User: A tryptophan stands out on one helix of my target, a bacterial pyridoxamine 5'-phosphate oxidase N-terminal domain-containing protein. How does my 88-residue minibinder sit against it?

Target: MVNENPMNHDALSQFANQQYLNLESFKRDGTAVQTPLWFAEDNGTLYVYTMAKAWKVKRIRRNPRVRITPCTMRGKVTGQWVEAEAHIVDGTAAQHGQTLLLQKYGWMKQVGNIFSRLMKRERIVMTINLKT

Starting binder: DDYEELIERLEELKEIVKEFLSALKKIFRENGGNNPKIRKLIKLVKKIYKSVKKVLKKVKKGDKDYKKSEKELQKLEKKLEKMMKPFQ

Backbone model:
């Protein structure tokens, strides 16, 4: 008995054992903007965090459509682009994402969190779900 | 009055760097005290702390050479931003 969608399995599986995804968000005129991000996956949902004041957050609040692909730290694409939706989350969902990211990136995320707090760079969590 | 705003910004930066250095040292100890990436970061942040104090001292004395020291500080700050990229 197999209940998995082959396309979702293949599309999601490329993010296994990956350190970065490249997030493509869209300007009002349709222009794509690429940003490499840390991420953690749980039950088909990808969690990322970014600066609350980042332009990608403003773009996603207006248009939740994004594309994602695995990439290097510098953004070099290493997989296939897939369609997704991104949503800013708070409360329990944001805390869950922070926990997952801390588990994946460990002391490096601790250092980054302290730096962001001290530089007054507020961070928020977004969920990313692949479109079927 | 030109220098009052500069002194205020440098005092704030000094406190930020002091707090960051303290937090990094704690994480370094909690990670066994031998992580080379944390050690490099601590070393850079120590240099920044010393540089901020140097610029502050010169500005408070009216020493016009503070601009040379400020350029040195700016180079270290850029290095810190680059070093922090993998932590994002």
């Amino acid at each position: 008995m197999v209940n998995e969608n082959p396309m979702n399995h293949d599309a999601l599986s490329q993010f296994a054992n990956q350190q970065y995804l490249n997030l493509e968000s869209f300007k009002r005129d349709g222009t794509a903007v690429q940003t490499p991000l840390w991420f953690a996956e749980d039950n088909g949902t990808l969690y990322v965090y970014t600066m609350a004041k980042a332009w990608k957050v403003k773009r996603i609040r207006r248009n939740p459509r994004v594309r994602i692909t695995p990439c290097t730290m510098r953004g070099k694409v290493t997989g296939q682009w897939v369609e997704a939706e991104a949503h800013i989350v708070d409360g329990t969902a944001a805390q869950h994402g922070q926990t997952l990211l801390l588990q994946k990136y460990g002391w490096m995320k601790q250092v980054g969190n302290i730096f962001s707090r001290l530089m007054k760079r507020e961070r928020i969590v977004m969920t990313i779900n692949l479109k079927t | 009055d030109d220098y009052e705003e500069l002194i205020e910004r440098l005092e704030e930066l000094k406190e930020i760097v002091k707090e960051f250095l303290s937090a990094l040292k704690k994480i370094f100890r909690e990670n066994g005290g031998n992580n080379p990436k944390i050690r490099k970061l601590i070393k850079l942040v120590k240099k920044i702390y010393k540089s901020v104090k140097k610029v502050l001292k010169k500005v408070k004395k009216g020493d016009k050479d503070y601009k040379k020291s400020e350029k040195e500080l700016q180079k270290l700050e850029k290095k810190l931003e680059k070093m922090m990229k993998p932590f994002q």

Expert: That is target W107, surrounded by binder I27, N31, N35, K37, I38 and F87. Further along, target V111, I114, F115 and L118 form a hydrophobic stripe that meets the binder's first and third helices. The structures and the effect of every substitution are inferred by computation, not measured. Each candidate is compared with the reference, the best design so far, initially your starting binder.

User: Is A23→V + I38→F + Q88→I a stronger binder than the reference, or a weaker one?

Expert: A weaker one, by prediction. In the reference, binder A23 on the first helix meets target I114, I38 on the second meets W107, and terminal Q88 grazes Y49 and R123. The candidate has no reliable placement. Larger side chains might crowd the target helix, but no single substitution can be blamed.

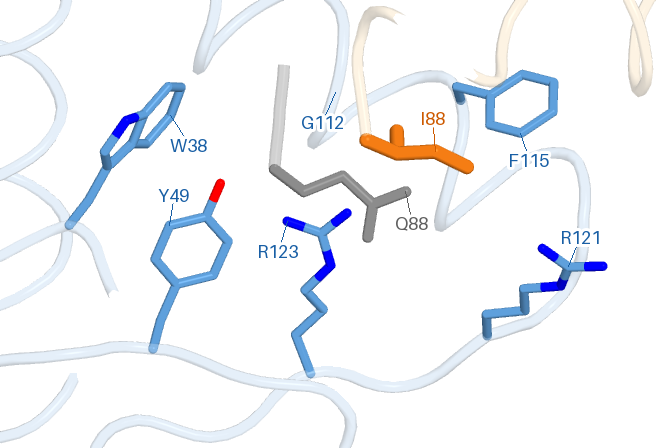
Binder Q88→I, with the old side chain gray, the new one orange, and target residues including W38, Y49 and R123 blue. These views use one predicted model apiece and draw its polar contacts as dashes; the text goes by what most predictions agree on, which may be fewer bonds.

User: Would you keep E19→D + A23→F + Q88→H or drop it?

Expert: Drop it; predicted binding suffers. Binder E19 lies against target L118, a turn from where A23 meets I114. Aspartate shortens the first side chain and phenylalanine greatly enlarges the second. Either could spoil the fit, as could the histidine, but the modelled complex is too uncertain to tell.

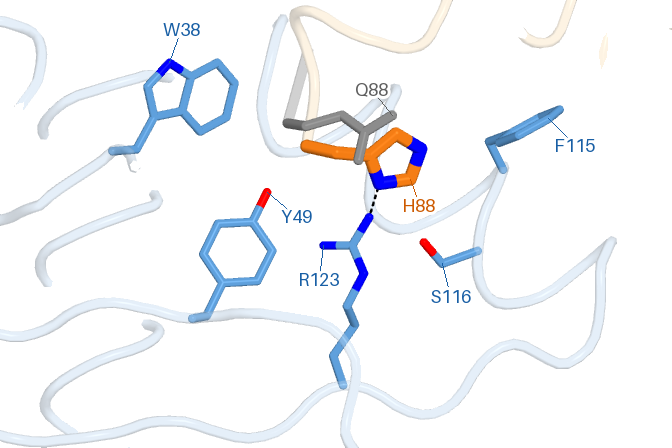
Binder Q88→H with target W38, Y49, F115, S116 and R123.

User: Does E12→D make the binder less effective?

Expert: No, it is predicted to be about equally effective, so the reference stays. Binder E12 on the first helix forms a salt bridge with target K120. The shorter aspartate finds no lasting partner, and binder I16 also loses target L118. Neither contact seems essential here.

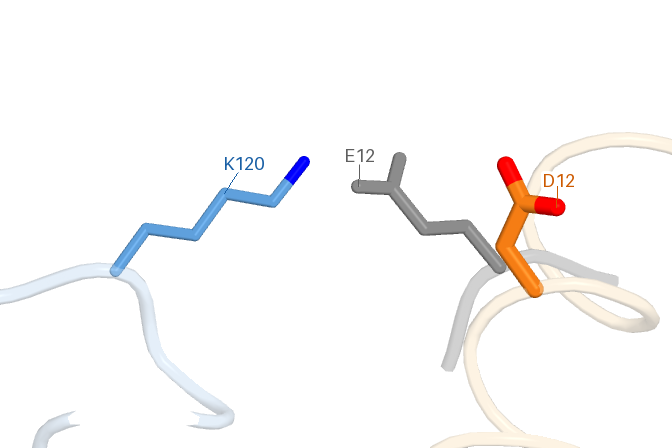
Binder E12→D with target K120.

User: Compared with the reference, does I16→M + F20→M + N35→I improve binding?

Expert: No, predicted binding declines. Binder F20 spans target V111, I114, F115 and L118, while I16 touches L118 and loop residue N35 touches W107. Flexible methionines may define that surface less well, though the candidate cannot be placed dependably and the loop substitution could matter too.

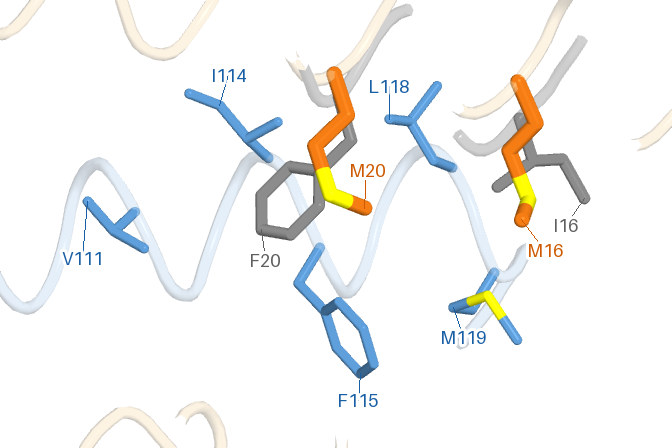
Binder I16→M + F20→M with target V111, I114, F115, L118 and M119.

User: Weaker or stronger: the binder with E12→L + L41→G + E81→Y?

Expert: Weaker in the prediction, with no trustworthy bound arrangement. Binder E12 and E81 pair with target K120 and R121, and both charges disappear. Binder L41 only brushes target V111, but glycine there could destabilize the second helix. These possible costs cannot be separated.

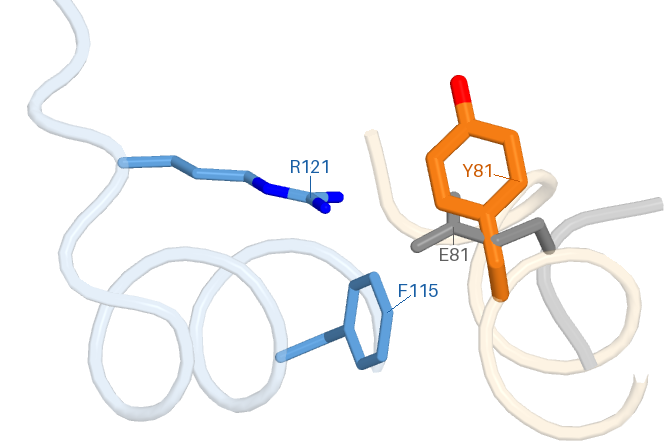
Binder E81→Y, overlaid on the reference pose, with target F115 and R121.

User: Is N35→G + L80→M + F87→S favourable for binding?

Expert: No, it is computed to be unfavourable. Binder N35 contacts target W107, L80 on the third helix contacts F115, and F87 in the tail covers W107, M108 and V111. Serine cannot supply that broad nonpolar surface, a plausible cost, but it comes with two other substitutions and the new contacts are unresolved.

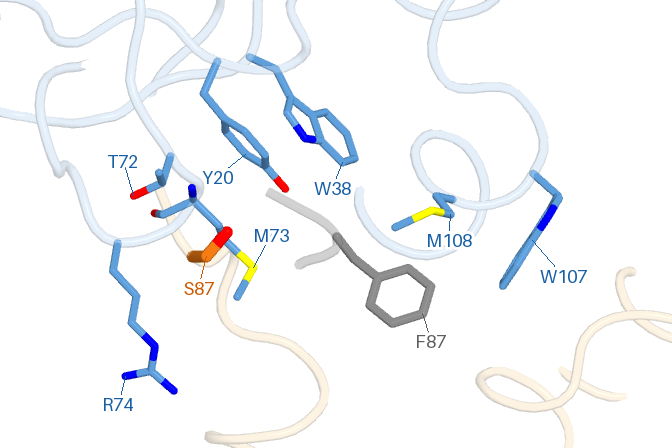
Binder F87→S, overlaid on the reference pose, with target residues including M73, W107 and M108.

User: Which describes I27→N better, a stronger binder or a weaker one?

Expert: A weaker one, as modelled. Binder I27 on the first helix rests against target W107 and V111. With asparagine, no convincing complex emerges. A polar amide is probably costly to bury beside an indole ring and a valine.

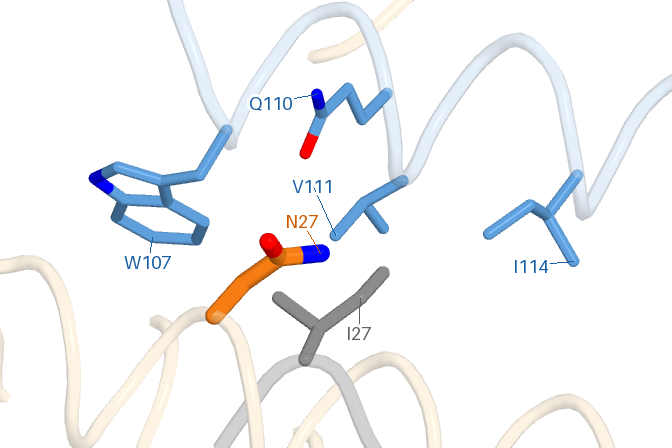
Binder I27→N with target W107, Q110, V111 and I114.

User: Keep or drop I27→L?

Expert: Either way; predicted binding hardly shifts, and the reference retains isoleucine. Leucine meets target Q110 instead of W107 and V111. Binder E12, I16 and F20 also lose their respective contacts with target K120, L118 and V111. Those losses leave the even result unexplained, though preserving hydrophobic character may be what counts.

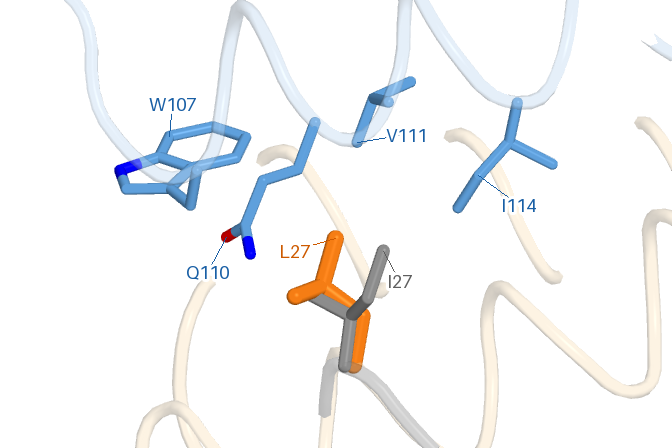
Binder I27→L with target W107, Q110, V111 and I114.

User: Does I27→S render the binder less effective?

Expert: Yes, it is expected to bind less well. Serine is small and polar, offering little to replace isoleucine's contact with target W107 and V111. That explanation is an inference, since the candidate's position on the target is uncertain.

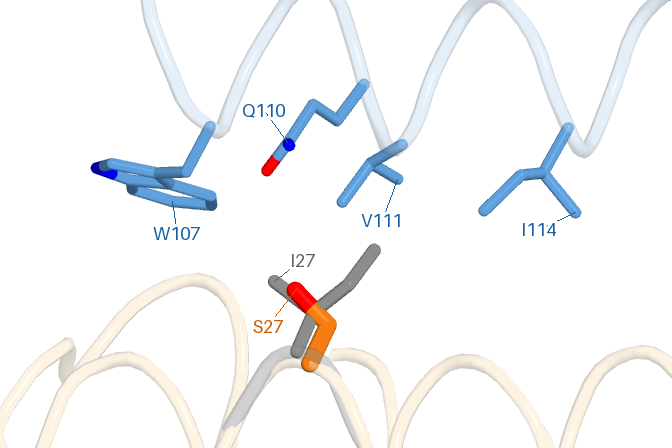
Binder I27→S, overlaid on the reference pose, with target W107, Q110, V111 and I114.

User: Does I27→Q improve on the reference?

Expert: No, computed binding declines, again without a well-defined complex. Glutamine has more reach than serine or asparagine, yet it too falls short beside target W107 and V111. With leucine tolerated, polarity looks a likelier problem than length.

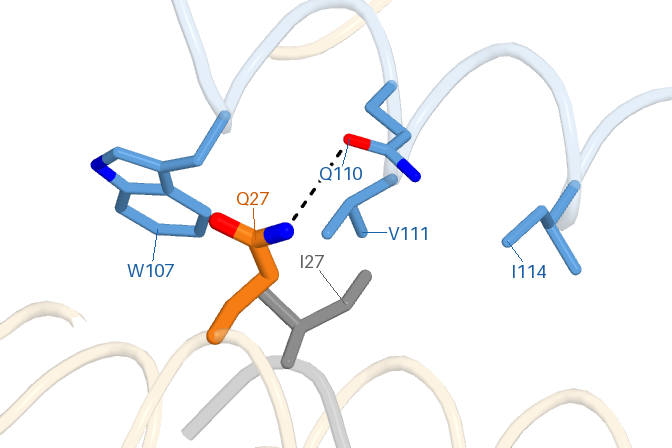
Binder I27→Q with target W107, Q110, V111 and I114.

User: Is the binder weaker or stronger with L24→N?

Expert: Weaker, according to the prediction. Binder L24 on the first helix sits against target V111. Asparagine is of similar size but needs hydrogen-bond partners that a valine side chain cannot offer, which may be why no settled binding arrangement appears.

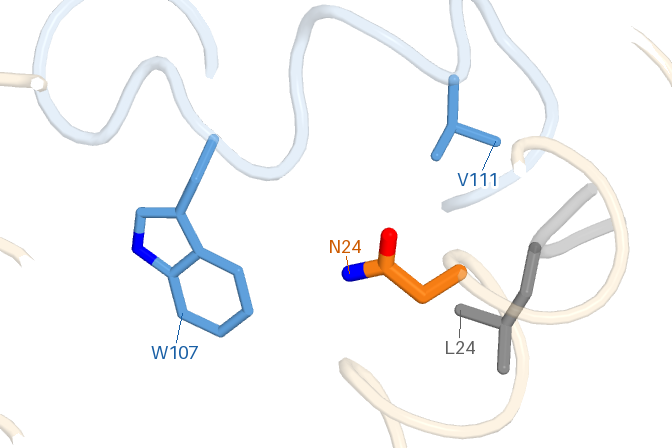
Binder L24→N with target W107 and V111.

User: Is A23→E a favourable substitution?

Expert: Yes, it is predicted to be favourable, and this candidate becomes the reference. Binder position 23 touches target I114 both before and after. Glutamate's methylenes may cover more of I114 while its charge stays exposed, but the unchanged partner does not itself explain the gain.

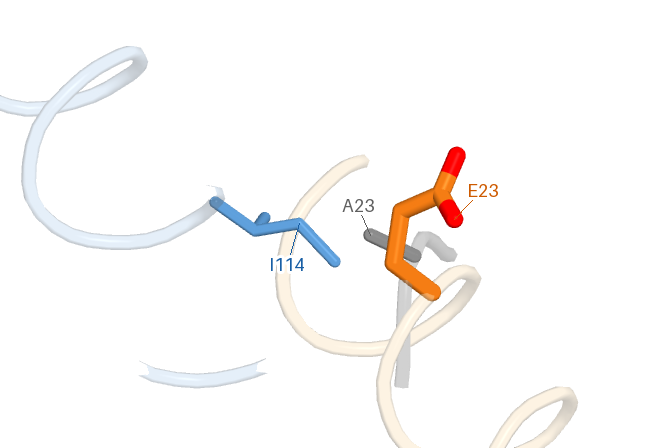
Binder A23→E with target I114.

User: Does F20→I give a stronger binder than this reference, or a weaker one?

Expert: A far stronger one in the prediction, and it is carried forward with E23. Binder F20 touches target V111, I114, F115 and L118, whereas isoleucine keeps only F115 and L118. Elsewhere, binder E23 gains a salt bridge to target R117 as E19 loses one, I27 reaches I114, L41 reaches V111, and N35 leaves W107. The smaller branched side chain may let the surrounding helices seat better.

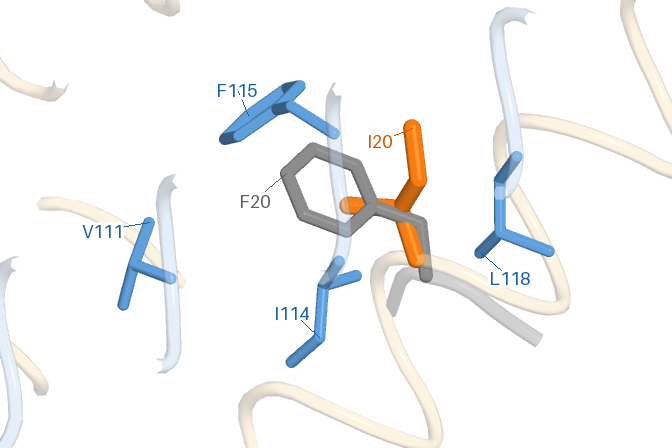
Binder F20→I with target V111, I114, F115 and L118.

User: Would you keep or drop E19→Q + I27→V + D65→N?

Expert: Keep it; modelled binding improves, making this the reference. Binder Q19 holds target L118 as glutamate does. Where I27 presses on target Q110, V111 and I114, valine only skims W107, Q110 and I114. Binder loop position 65 has no stable target contact in either form. Meanwhile, binder I20 gains target I114 and M119, and L41 gains F115. A small repositioning may help, but credit belongs to the whole set.

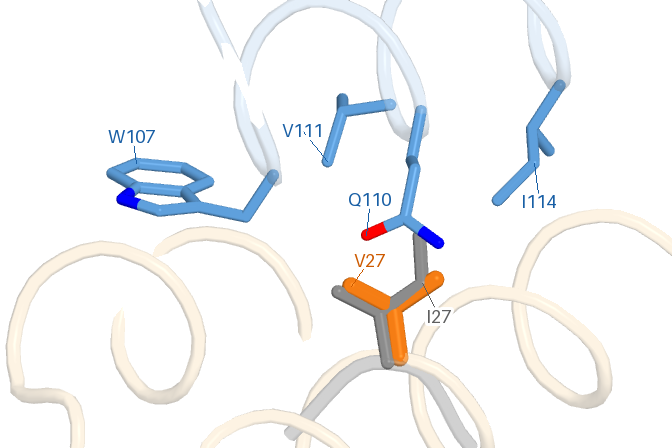
Binder I27→V with target W107, Q110, V111 and I114.

User: Is the binder less effective with Q88→S?

Expert: No, its predicted binding is about equal, and the reference keeps Q88. Both side chains make only glancing contact with target W38 and R123, so this terminal position probably contributes little.

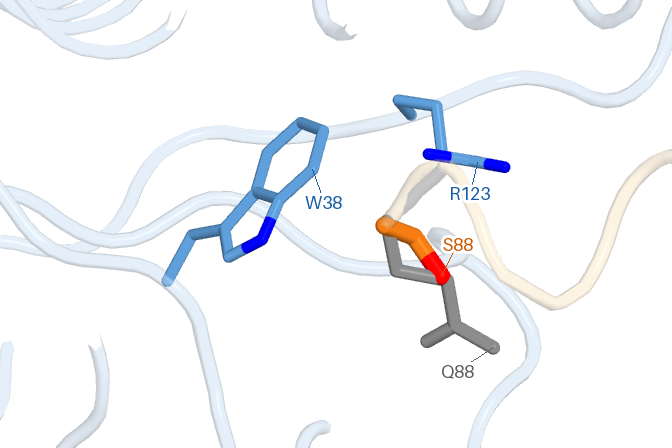
Binder Q88→S with target W38 and R123.

User: Against the reference, is binding improved by L24→M + N31→Q + E77→Q?

Expert: No, predicted binding falls sharply. Binder position 24 switches from target V111 to F115, position 31 stays on W107, and position 77 has no persistent partner either way. Binder L41 loses target V111 and F115, and L80 loses M119, although N35 gains W107 and M84 gains V111. Methionine may displace L41 from the stripe, but its effect is not isolated.

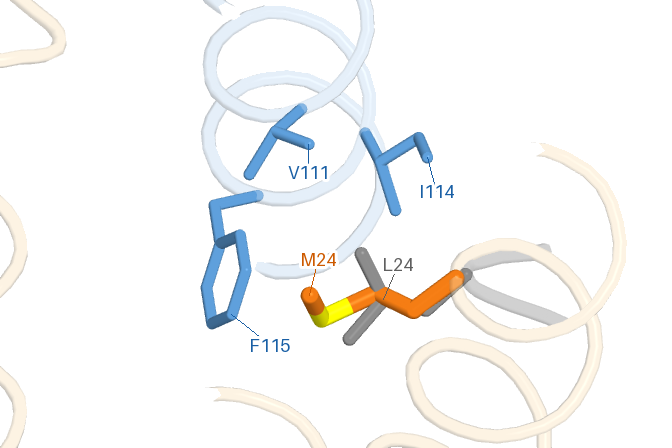
Binder L24→M with target V111, I114 and F115.

User: Weaker or stronger with I16→A + L80→I + Q88→S?

Expert: Neither, as computed, so the reference stands. Binder I16 lies on target L118, while alanine just grazes L118 and M119. Binder I80 keeps target M119 and adds F115, and S88 remains peripheral. Target M119 also gains binder L13 and loses E81. The gains and losses may roughly cancel.

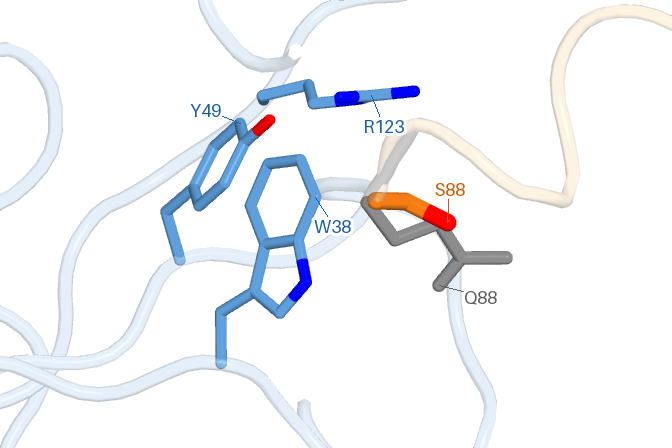
Binder Q88→S with target W38, Y49 and R123.

User: Would M83→A + F87→K + Q88→G be favourable?

Expert: No, it is predicted to be strongly unfavourable, with no credible placement on the target. Binder M83 normally meets target F115, F87 covers W107, M108 and V111, and Q88 scarcely engages. Shrinking the methionine and replacing the ring with a charge probably strips away hydrophobic contact, though each substitution's share is unknown.

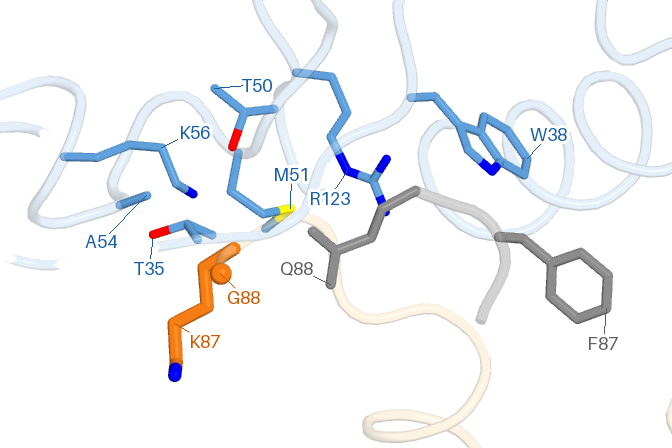
Binder F87→K + Q88→G, overlaid on the reference pose, with target residues including W38, M51 and R123.

User: Which design is best overall?

Expert: The one carrying E19→Q + F20→I + A23→E + I27→V + D65→N. It is predicted to bind far better than the start, with a confidently modelled interface.

Its sequence: DDYEELIERLEELKEIVKQILSELKKVFRENGGNNPKIRKLIKLVKKIYKSVKKVLKKVKKGDKNYKKSEKELQKLEKKLEKMMKPFQ

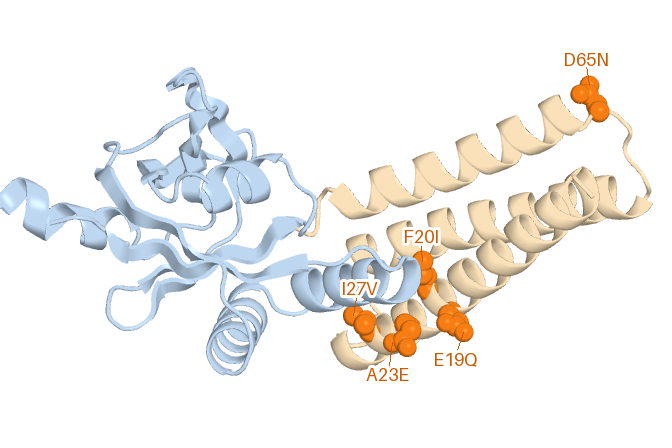
The whole final complex, with the target pale blue, the binder pale orange, and side chains that differ from the start as orange spheres.

User: What does this target want from a binder?

Expert: The predictions favor well-fitted nonpolar side chains along the target helix from W107 to M119. Binder I20, L24 and L41 cover the central stripe, while L80, M83 and M84 gather around target F115 and M119. Binder N31, K37, I38 and aromatic F87 enclose target W107. At binder position 20, isoleucine does much better than phenylalanine. Position 27 suits an aliphatic residue: isoleucine, leucine or, alongside its companion substitutions, valine.

At the edges, the favored design pairs binder E23 and E81 with target R117 and R121. The salt bridge from binder E12 appears dispensable, and positions 16 and 88 tolerate some shortening.

The predictions argue against asparagine at binder position 24 and polar side chains at 27. Less conclusively, because these come only in combinations, they also discourage methionine at 24, glycine at 41, and trading F87 for a polar or charged residue.